The target is a TerB family tellurite resistance protein from a Saprospiraceae bacterium.

Target sequence: MSELKYSYNEFLGLLLIYIAHVDMEFTEDEREMIKNKIGQNALEKVLADFENMSDFQAFQAILSYKGVYYPTTEQKEEIMTDIKKLFLSDHDFSTLEKETYHFLLNMM

Starting nanobody, numbered sequentially along the chain: EVQLVESGGGLVQAGGSLGLSCSASGLTFSTYTFGWYRQAPGKQREFVARIASILPPRYADTVKGRFTISRDNAKNTVYLQMNSLKPEDTAVYYCSSLSRSGERYWGQGTLVTVSS

In silico complex, binder last:
């Protein structure tokens, strides 16, 4: 059937972890936020996979889910809005995160 | 084992320029995000700039337009070009990166002193 290896929550976890790493802001608070959103088992799986990815490979994996999880601009913007809300609810949505958010929104 | 070693610090007059280098070893340099941070005496360490492999560079508001971060993947080196320096830029400058598991690495730091 589908060759999709990640559930939606695992995909969202990868995206959140990617943003945190490229922004140099992967704190205990952010780790806990991601855990609360996607669950401990999903977090452990995605972190283990991420350890073996380059930034390029992680980004390509995110793009590979477009047809399944964000095939339209509207669905992409919904995901990115949900991510923005998560960062705002737990800590300041910094200039670093806003620039990363804007870039990813345009490139996904 | 990951090692980050900064160099290029020194004494410079206000309005002057200085280039910092960070030599990285023990990691796959081209895949990592690197950052520059600084710590003035008695203050908390603060973000200066970061450079990723895909995303454009980002700068703290206090250094935008004056500082430029760059990287040379062939030399495993990250640079921070600092122009129009102010006494407020006086600090120990640290190179940093994150492991894929989220563990942060720091260099030993290089002192930059900007005299008025």
């Amino acid at each position: 059937m589908s060759e999709l290896k990640y559930s939606y929550n695992e995909f969202l976890g990868l995206l959140l972890i990617y943003i945190a790493h490229v922004d140099m802001e992967f704190t205990e608070d952010e780790r806990e936020m991601i855990k609360n959103k996607i669950g401990q088992n999903a977090l452990e799986k995605v972190l283990a996979d991420f350890e073996n990815m380059s930034d390029f490979q992680a980004f390509q994996a995110i793009l590979s889910y477009k047809g399944v999880y964000y095939p339209t601009t509207e669905q992409k913007e919904e995901i990115m809005t949900d991510i923005k809300k998560l960062f705002l609810s737990d800590h300041d949505f910094s200039t670093l995160e806003k620039e990363t958010y804007h870039f990813l929104l345009n490139m996904m | 084992e990951v090692q980050l070693v900064e160099s290029g610090g020194g004494l410079v007059q206000a309005g002057g320029s200085l280039g910092l280098s960070c030599s990285a070893s023990g990691l796959t340099f081209s895949t990592y995000t690197f950052g520059w941070y600084r710590q003035a005496p008695g203050k908390q360490r603060e973000f200066v700039a970061r450079i990723a492999s895909i995303l454009p560079p980002r700068y703290a508001d206090t250094v935008k337009g004056r500082f430029t971060i760059s990287r040379d993947n062939a030399k495993n080196t990250v640079y921070l070009q600092m122009n129009s320096l102010k006494p407020e830029d006086t600090a120990v400058y640290y190179c940093s990166s994150l492991s894929r598991s989220g563990e942060r690495y720091w260099g030993q730091g290089t002192l930059v002193t900007v005299s008025s």

All structures and binding effects described here were computed, and none was measured.

## Step 1: L55T and P56H

With L55T and P56H in CDR2, the nanobody was predicted to bind more weakly than the starting design. Its L55 had rested against target V22, T100 and F103, and its P56 against F103. The variant could not be placed reliably, but trading these nonpolar residues for a short polar one and a polar ring may have weakened a hydrophobic patch.

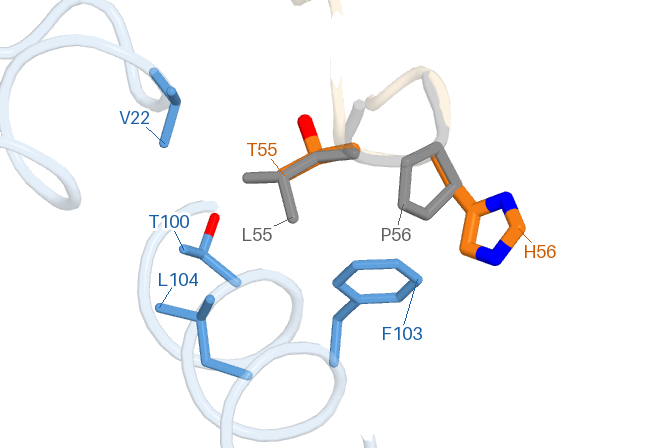
L55T and P56H are laid onto the earlier pose, with old side chains in gray, new ones in orange and target V22, T100, F103 and L104 in blue. Dashes in these pictures mark polar contacts in a single prediction; a bond that most other predictions lack is treated as absent in the text.

## Step 2: S99P and G102V

The CDR3 mutations S99P and G102V scored below the starting design. The backbone of binder S99 had hydrogen-bonded to target H21, while G102 only grazed target H21, F26 and R31. Proline lacks a backbone NH and valine is less flexible than glycine, so either could have distorted the loop, whose new contacts were uncertain.

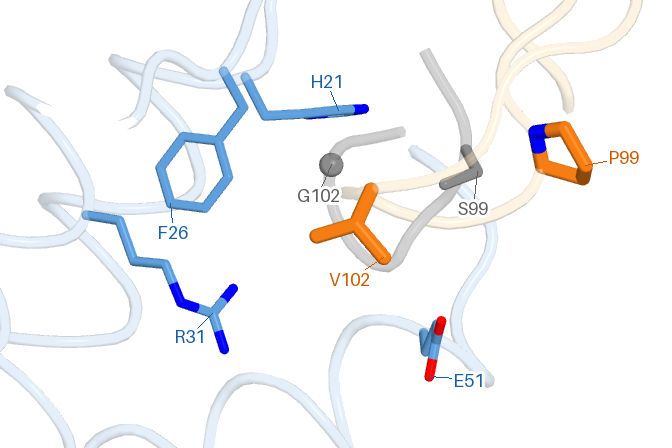
S99P and G102V are shown with target H21, F26, R31 and E51.

## Step 3: L55Y and S99N

Combining L55Y with S99N gave a design predicted to bind far worse, with no dependable placement on the target. Tyrosine may have been too bulky for the space leucine filled among target V22, T100 and F103. Asparagine could also have disturbed the CDR3 backbone bond to target H21.

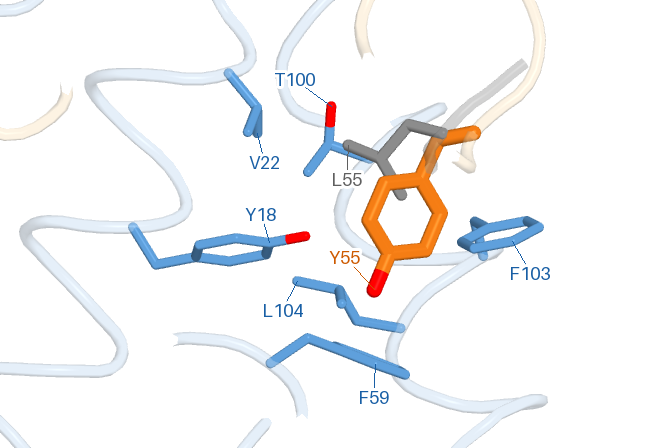
L55Y is laid onto the earlier pose beside target Y18, V22, T100 and F103.

## Step 4: T31D and I54N

The variant carrying T31D in CDR1 and I54N in CDR2 scored far below the starting design. Binder T31 had touched target S54, and I54 had lain against target F56 and F59. The new arrangement was unresolved, but asparagine is a poor partner for aromatic rings, and aspartate may have been repelled by nearby target D55.

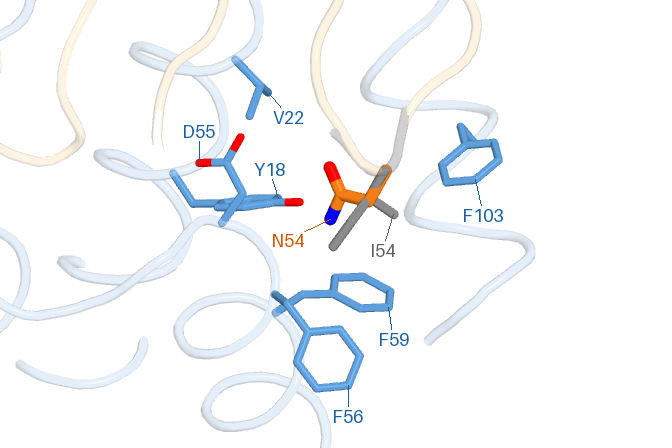
I54N is laid onto the earlier pose near target F56, F59 and F103.

## Step 5: A52H and R58Y

Predicted binding was weaker after the CDR2 mutations A52H and R58Y. Binder A52 had made no consistent target contact, whereas R58 leaned on target L96. Histidine might have crowded the loop, or tyrosine fitted poorly against L96; without a trustworthy model of the complex, the cause stayed open.

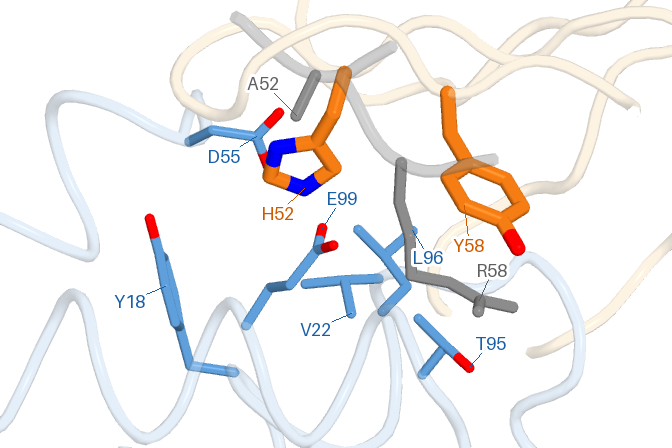
A52H and R58Y are shown with target Y18, V22, L96 and E99.

## Step 6: G35F and L98W

With G35F at the end of CDR1 and L98W in CDR3, the design was predicted to bind worse. Binder G35 had only brushed target M24, and L98 had fitted against target H21 and M24. No convincing complex emerged, perhaps because the large rings left too little room for M24.

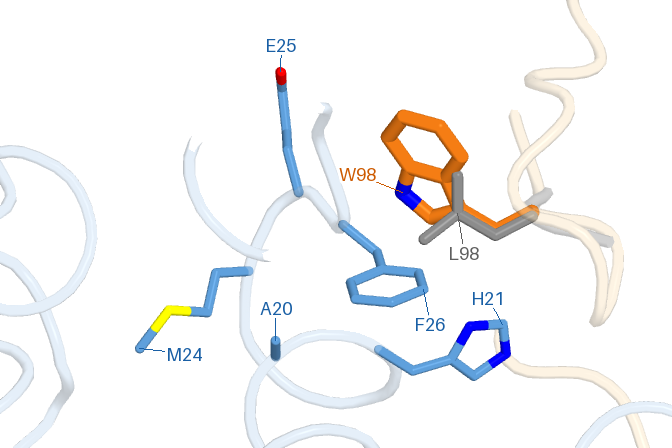
L98W is shown with target H21, M24, E25 and F26.

## Step 7: L98I and R104Y

L98I and R104Y, both in CDR3, left predicted binding about the same. Binder I98 kept target H21 but exchanged M24 for F26. Where binder R104 had hydrogen-bonded to the backbone of target M24, tyrosine bonded to the backbone of M24, E25 and F26 and lay against M24. Binder R58 also met target D23. These added contacts brought no net advantage, and the starting design was retained.

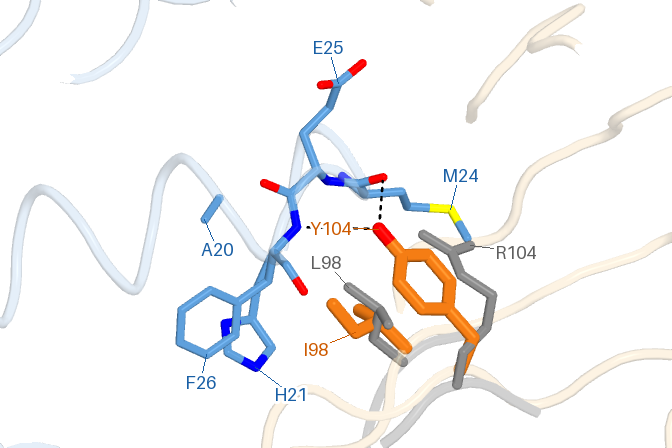
L98I and R104Y are shown with target H21, M24, E25 and F26.

## Step 8: R50Y and S96D

The pairing of R50Y in CDR2 with S96D at the base of CDR3 was predicted to bind far more weakly, and its position on the target was uncertain. Binder R50 had formed a salt bridge with target D23 and hydrogen bonds to T100 and the V22 backbone, a network tyrosine was unlikely to reproduce. Binder S96 had scarcely reached target M24, and aspartate there may have buried an unpaired charge.

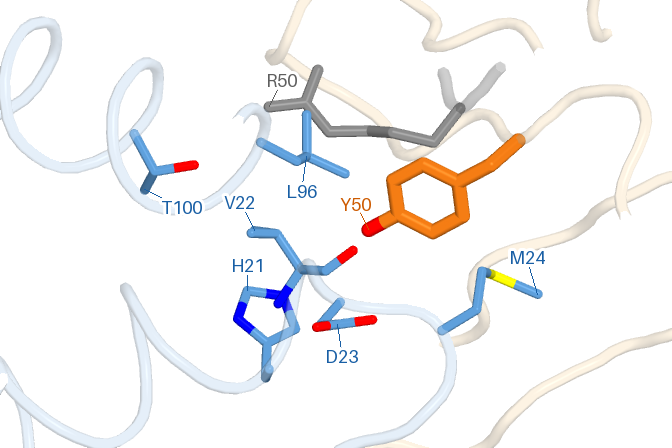
R50Y is shown with target V22, D23, M24 and T100.

## Step 9: F34Y and S97P

F34Y in CDR1 and S97P in CDR3 together scored far below the starting design. Both original residues had only marginal contact with target M24, and the variant could not be positioned with confidence, so contacts did not explain the drop. Proline may have disrupted the strand leading into CDR3.

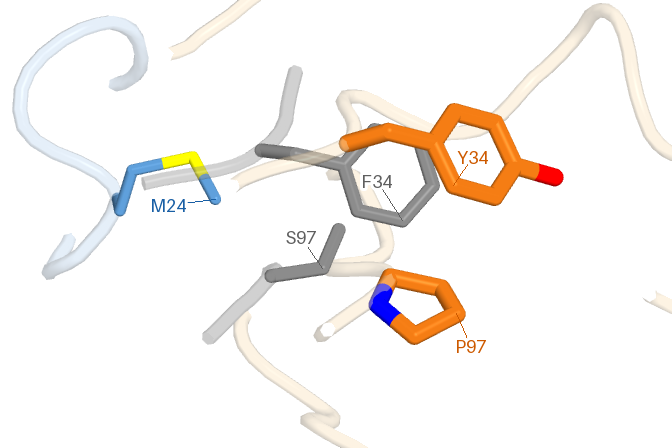
F34Y and S97P are shown with target M24.

## Step 10: T31R and P56N

A design with T31R and P56N was predicted to bind far worse. The mutations placed a long, charged side chain beside target S54 and removed the proline that had rested on target F103. No reliable complex was obtained, but proline had now been replaced in both this variant and that of step 1, suggesting that its rigid ring helped shape CDR2.

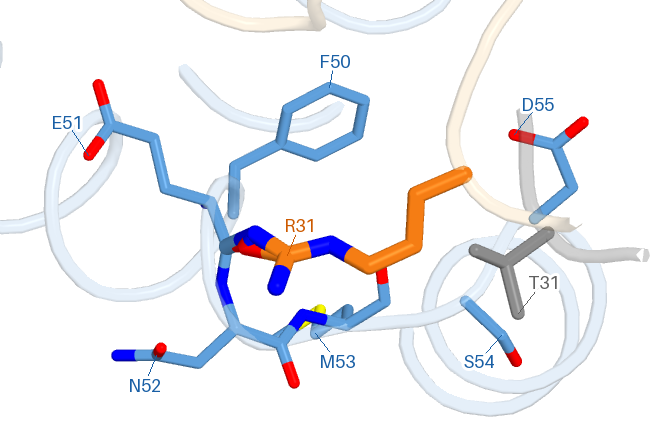
T31R is shown with target E51, M53, S54 and D55.

## Step 11: A52I and G102T

The mutations A52I and G102T led to weaker predicted binding and an ill-defined complex. Binder A52 had no lasting target contact, and G102 just skimmed target H21, F26 and R31. As in steps 2 and 5, larger residues at these positions may have strained the loops, though neither position was tested alone.

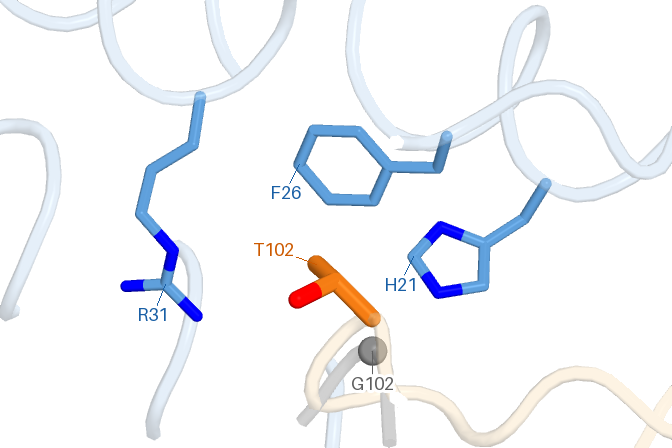
G102T is shown with target H21, F26 and R31.

## Step 12: R50Y

On its own, R50Y scored below the starting design. Although the new contacts could not be established, this isolated the cost of the substitution, plausibly the loss of arginine's polar links to target V22, D23 and T100. The drop was smaller than in step 8, suggesting that S96D had done additional harm there.

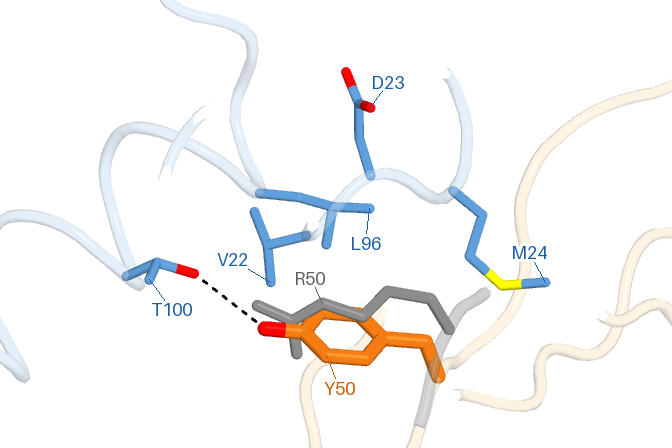
R50Y is shown with target V22, D23, M24, L96 and T100.

## Step 13: T31H

The single CDR1 mutation T31H was predicted to bind more tightly and became the best design so far. Histidine preserved the contact with target S54, and its backbone gained a hydrogen bond to the backbone of target D55. The ring may therefore have helped indirectly, by seating the loop more favorably. The gain came despite loss of the salt bridge between binder R50 and target D23.

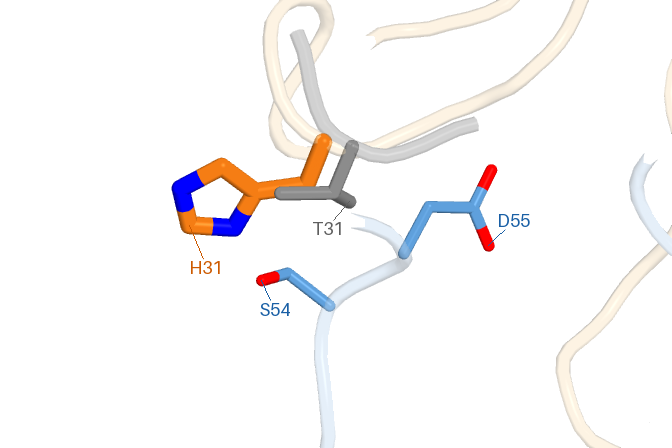
T31H is shown with target S54 and D55.

## Step 14: R100H and S101N

Adding R100H and S101N in CDR3 gave a variant that scored below the best design so far. Binder R100 had formed a salt bridge with target D55, lain against F50 and E51, and hydrogen-bonded with H21 and M53. Histidine stayed near H21, F50 and M53 and reached S54, but lost E51 and offered D55 only a hydrogen bond. Binder N101 kept serine's backbone bond to target R31.

Elsewhere, binder S30 bonded to target D55, binder H31 touched target M53, and the salt bridge from binder R50 to target D23 returned. These gains apparently failed to make up for the lost charge pairing with D55. Neither mutation was kept.

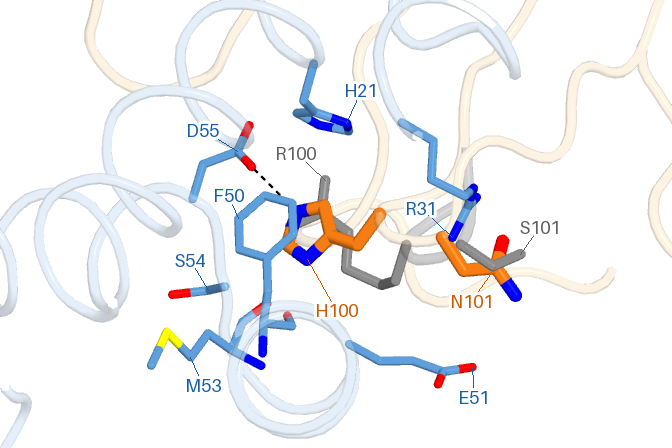
R100H and S101N are shown with target H21, R31, F50, E51, M53 and D55.

## Step 15: R100Y and S101G

With R100Y and S101G, the nanobody was predicted to bind far more weakly than the best design so far and had no well-defined docking position. Tyrosine could not supply arginine's positive charge to target D55, consistent with step 14. Glycine may also have loosened the backbone that bonded to target R31.

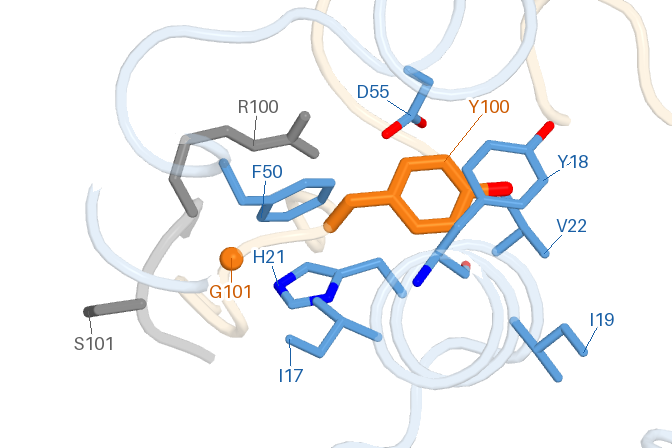
R100Y and S101G are laid onto the earlier pose near target H21, V22, F50 and D55.

## Step 16: I54V and L55V

I54V and L55V improved predicted binding, and both joined T31H in the best design so far. Binder V54 retained target F56 and F59 and added F103. Binder L55 had by then been touching target Y18, V22, T100 and F103; valine kept V22 and F103. Binder R50 regained its salt bridge with target D23. The smaller, still nonpolar pair may have let CDR2 settle more snugly against the aromatic patch, though their separate contributions were unknown.

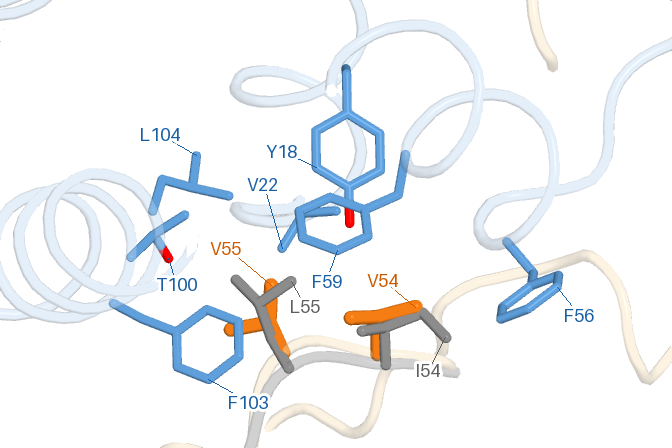
I54V and L55V are shown with target Y18, V22, F56, F59 and F103.

## Step 17: F34W and S97Y

The variant with F34W and S97Y scored above the best design so far and replaced it. Both positions remained in only glancing contact with target M24, so direct contacts did not explain the gain. Binder T33 did acquire a backbone hydrogen bond to target D55, perhaps because the larger rings repacked the nanobody and shifted CDR1. This tolerance of aromatics made proline the likelier cause of the drop in step 9.

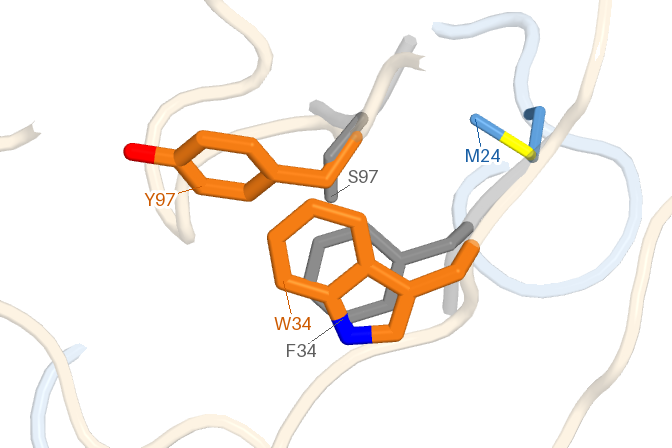
F34W and S97Y are shown with target M24.

## Step 18: V55E and R58L

With V55E and R58L, the design was predicted to bind better than the best design so far, and both mutations were kept. Binder V55 had been lying against target V22, T100 and F103. Glutamate gave up T100, kept V22 and F103, and both touched and hydrogen-bonded to target Y18. Its methylene groups presumably preserved nonpolar contact while its carboxylate reached a polar partner.

Binder R58, by then only grazing target E99, gave way to a leucine that nestled against target L96 and E99. Framework F47 also met target L96, while framework K64 lost its salt bridge with target E99. Better hydrophobic coverage of L96 may have contributed, but the mutations were not tested separately.

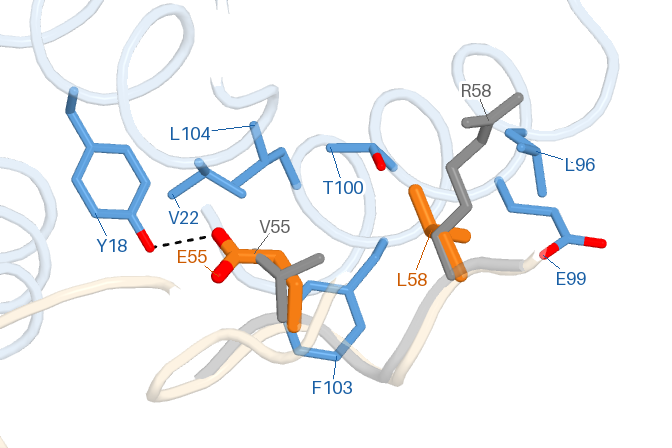
V55E and R58L are shown with target Y18, V22, L96, E99 and F103.

## The final design

The best design overall came from step 18 and carried T31H, F34W, I54V, L55E, R58L and S97Y relative to the start. It was predicted to bind far more tightly than the starting nanobody, with a confidently modelled interface.

Final sequence: EVQLVESGGGLVQAGGSLGLSCSASGLTFSHYTWGWYRQAPGKQREFVARIASVEPPLYADTVKGRFTISRDNAKNTVYLQMNSLKPEDTAVYYCSYLSRSGERYWGQGTLVTVSS

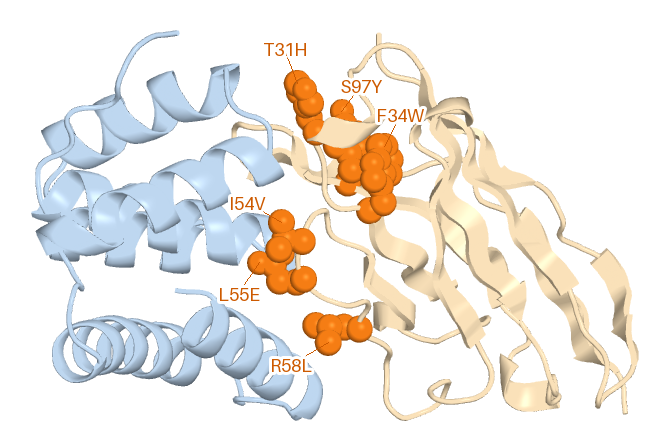
The whole final complex is shown with the target in pale blue, the binder in pale orange and side chains that differ from the start as orange spheres.

## What this target wants from a binder

The predictions favored compact nonpolar residues against the target's hydrophobic surface: binder V54 on target F56, F59 and F103, binder P56 on F103, and binder L58 and F47 on target L96. Binder position 55 suited a side chain that could cover target V22 and F103, with glutamate also bonding to target Y18. Binder position 98 accepted leucine or isoleucine beside target H21.

Target D55 was the polar focus, receiving a salt bridge from binder R100 and hydrogen bonds from T33 and the H31 backbone. Binder R50, bonded to the target V22 backbone and lying against M24, was also worth keeping, although its salt bridge with target D23 came and went. Binder S101 and R104 added hydrogen bonds to target R31 and M24, while aromatics at binder 34 and 97 seemed to give indirect support.

The predictions argued against replacing binder R50 or R100. They also disfavored replacing P56, enlarging G35, A52 or G102, and introducing proline at 97 or 99, aspartate at 96 or asparagine at 54. Apart from R50Y, these warnings rested on paired mutations, so the cost of each alone remained uncertain.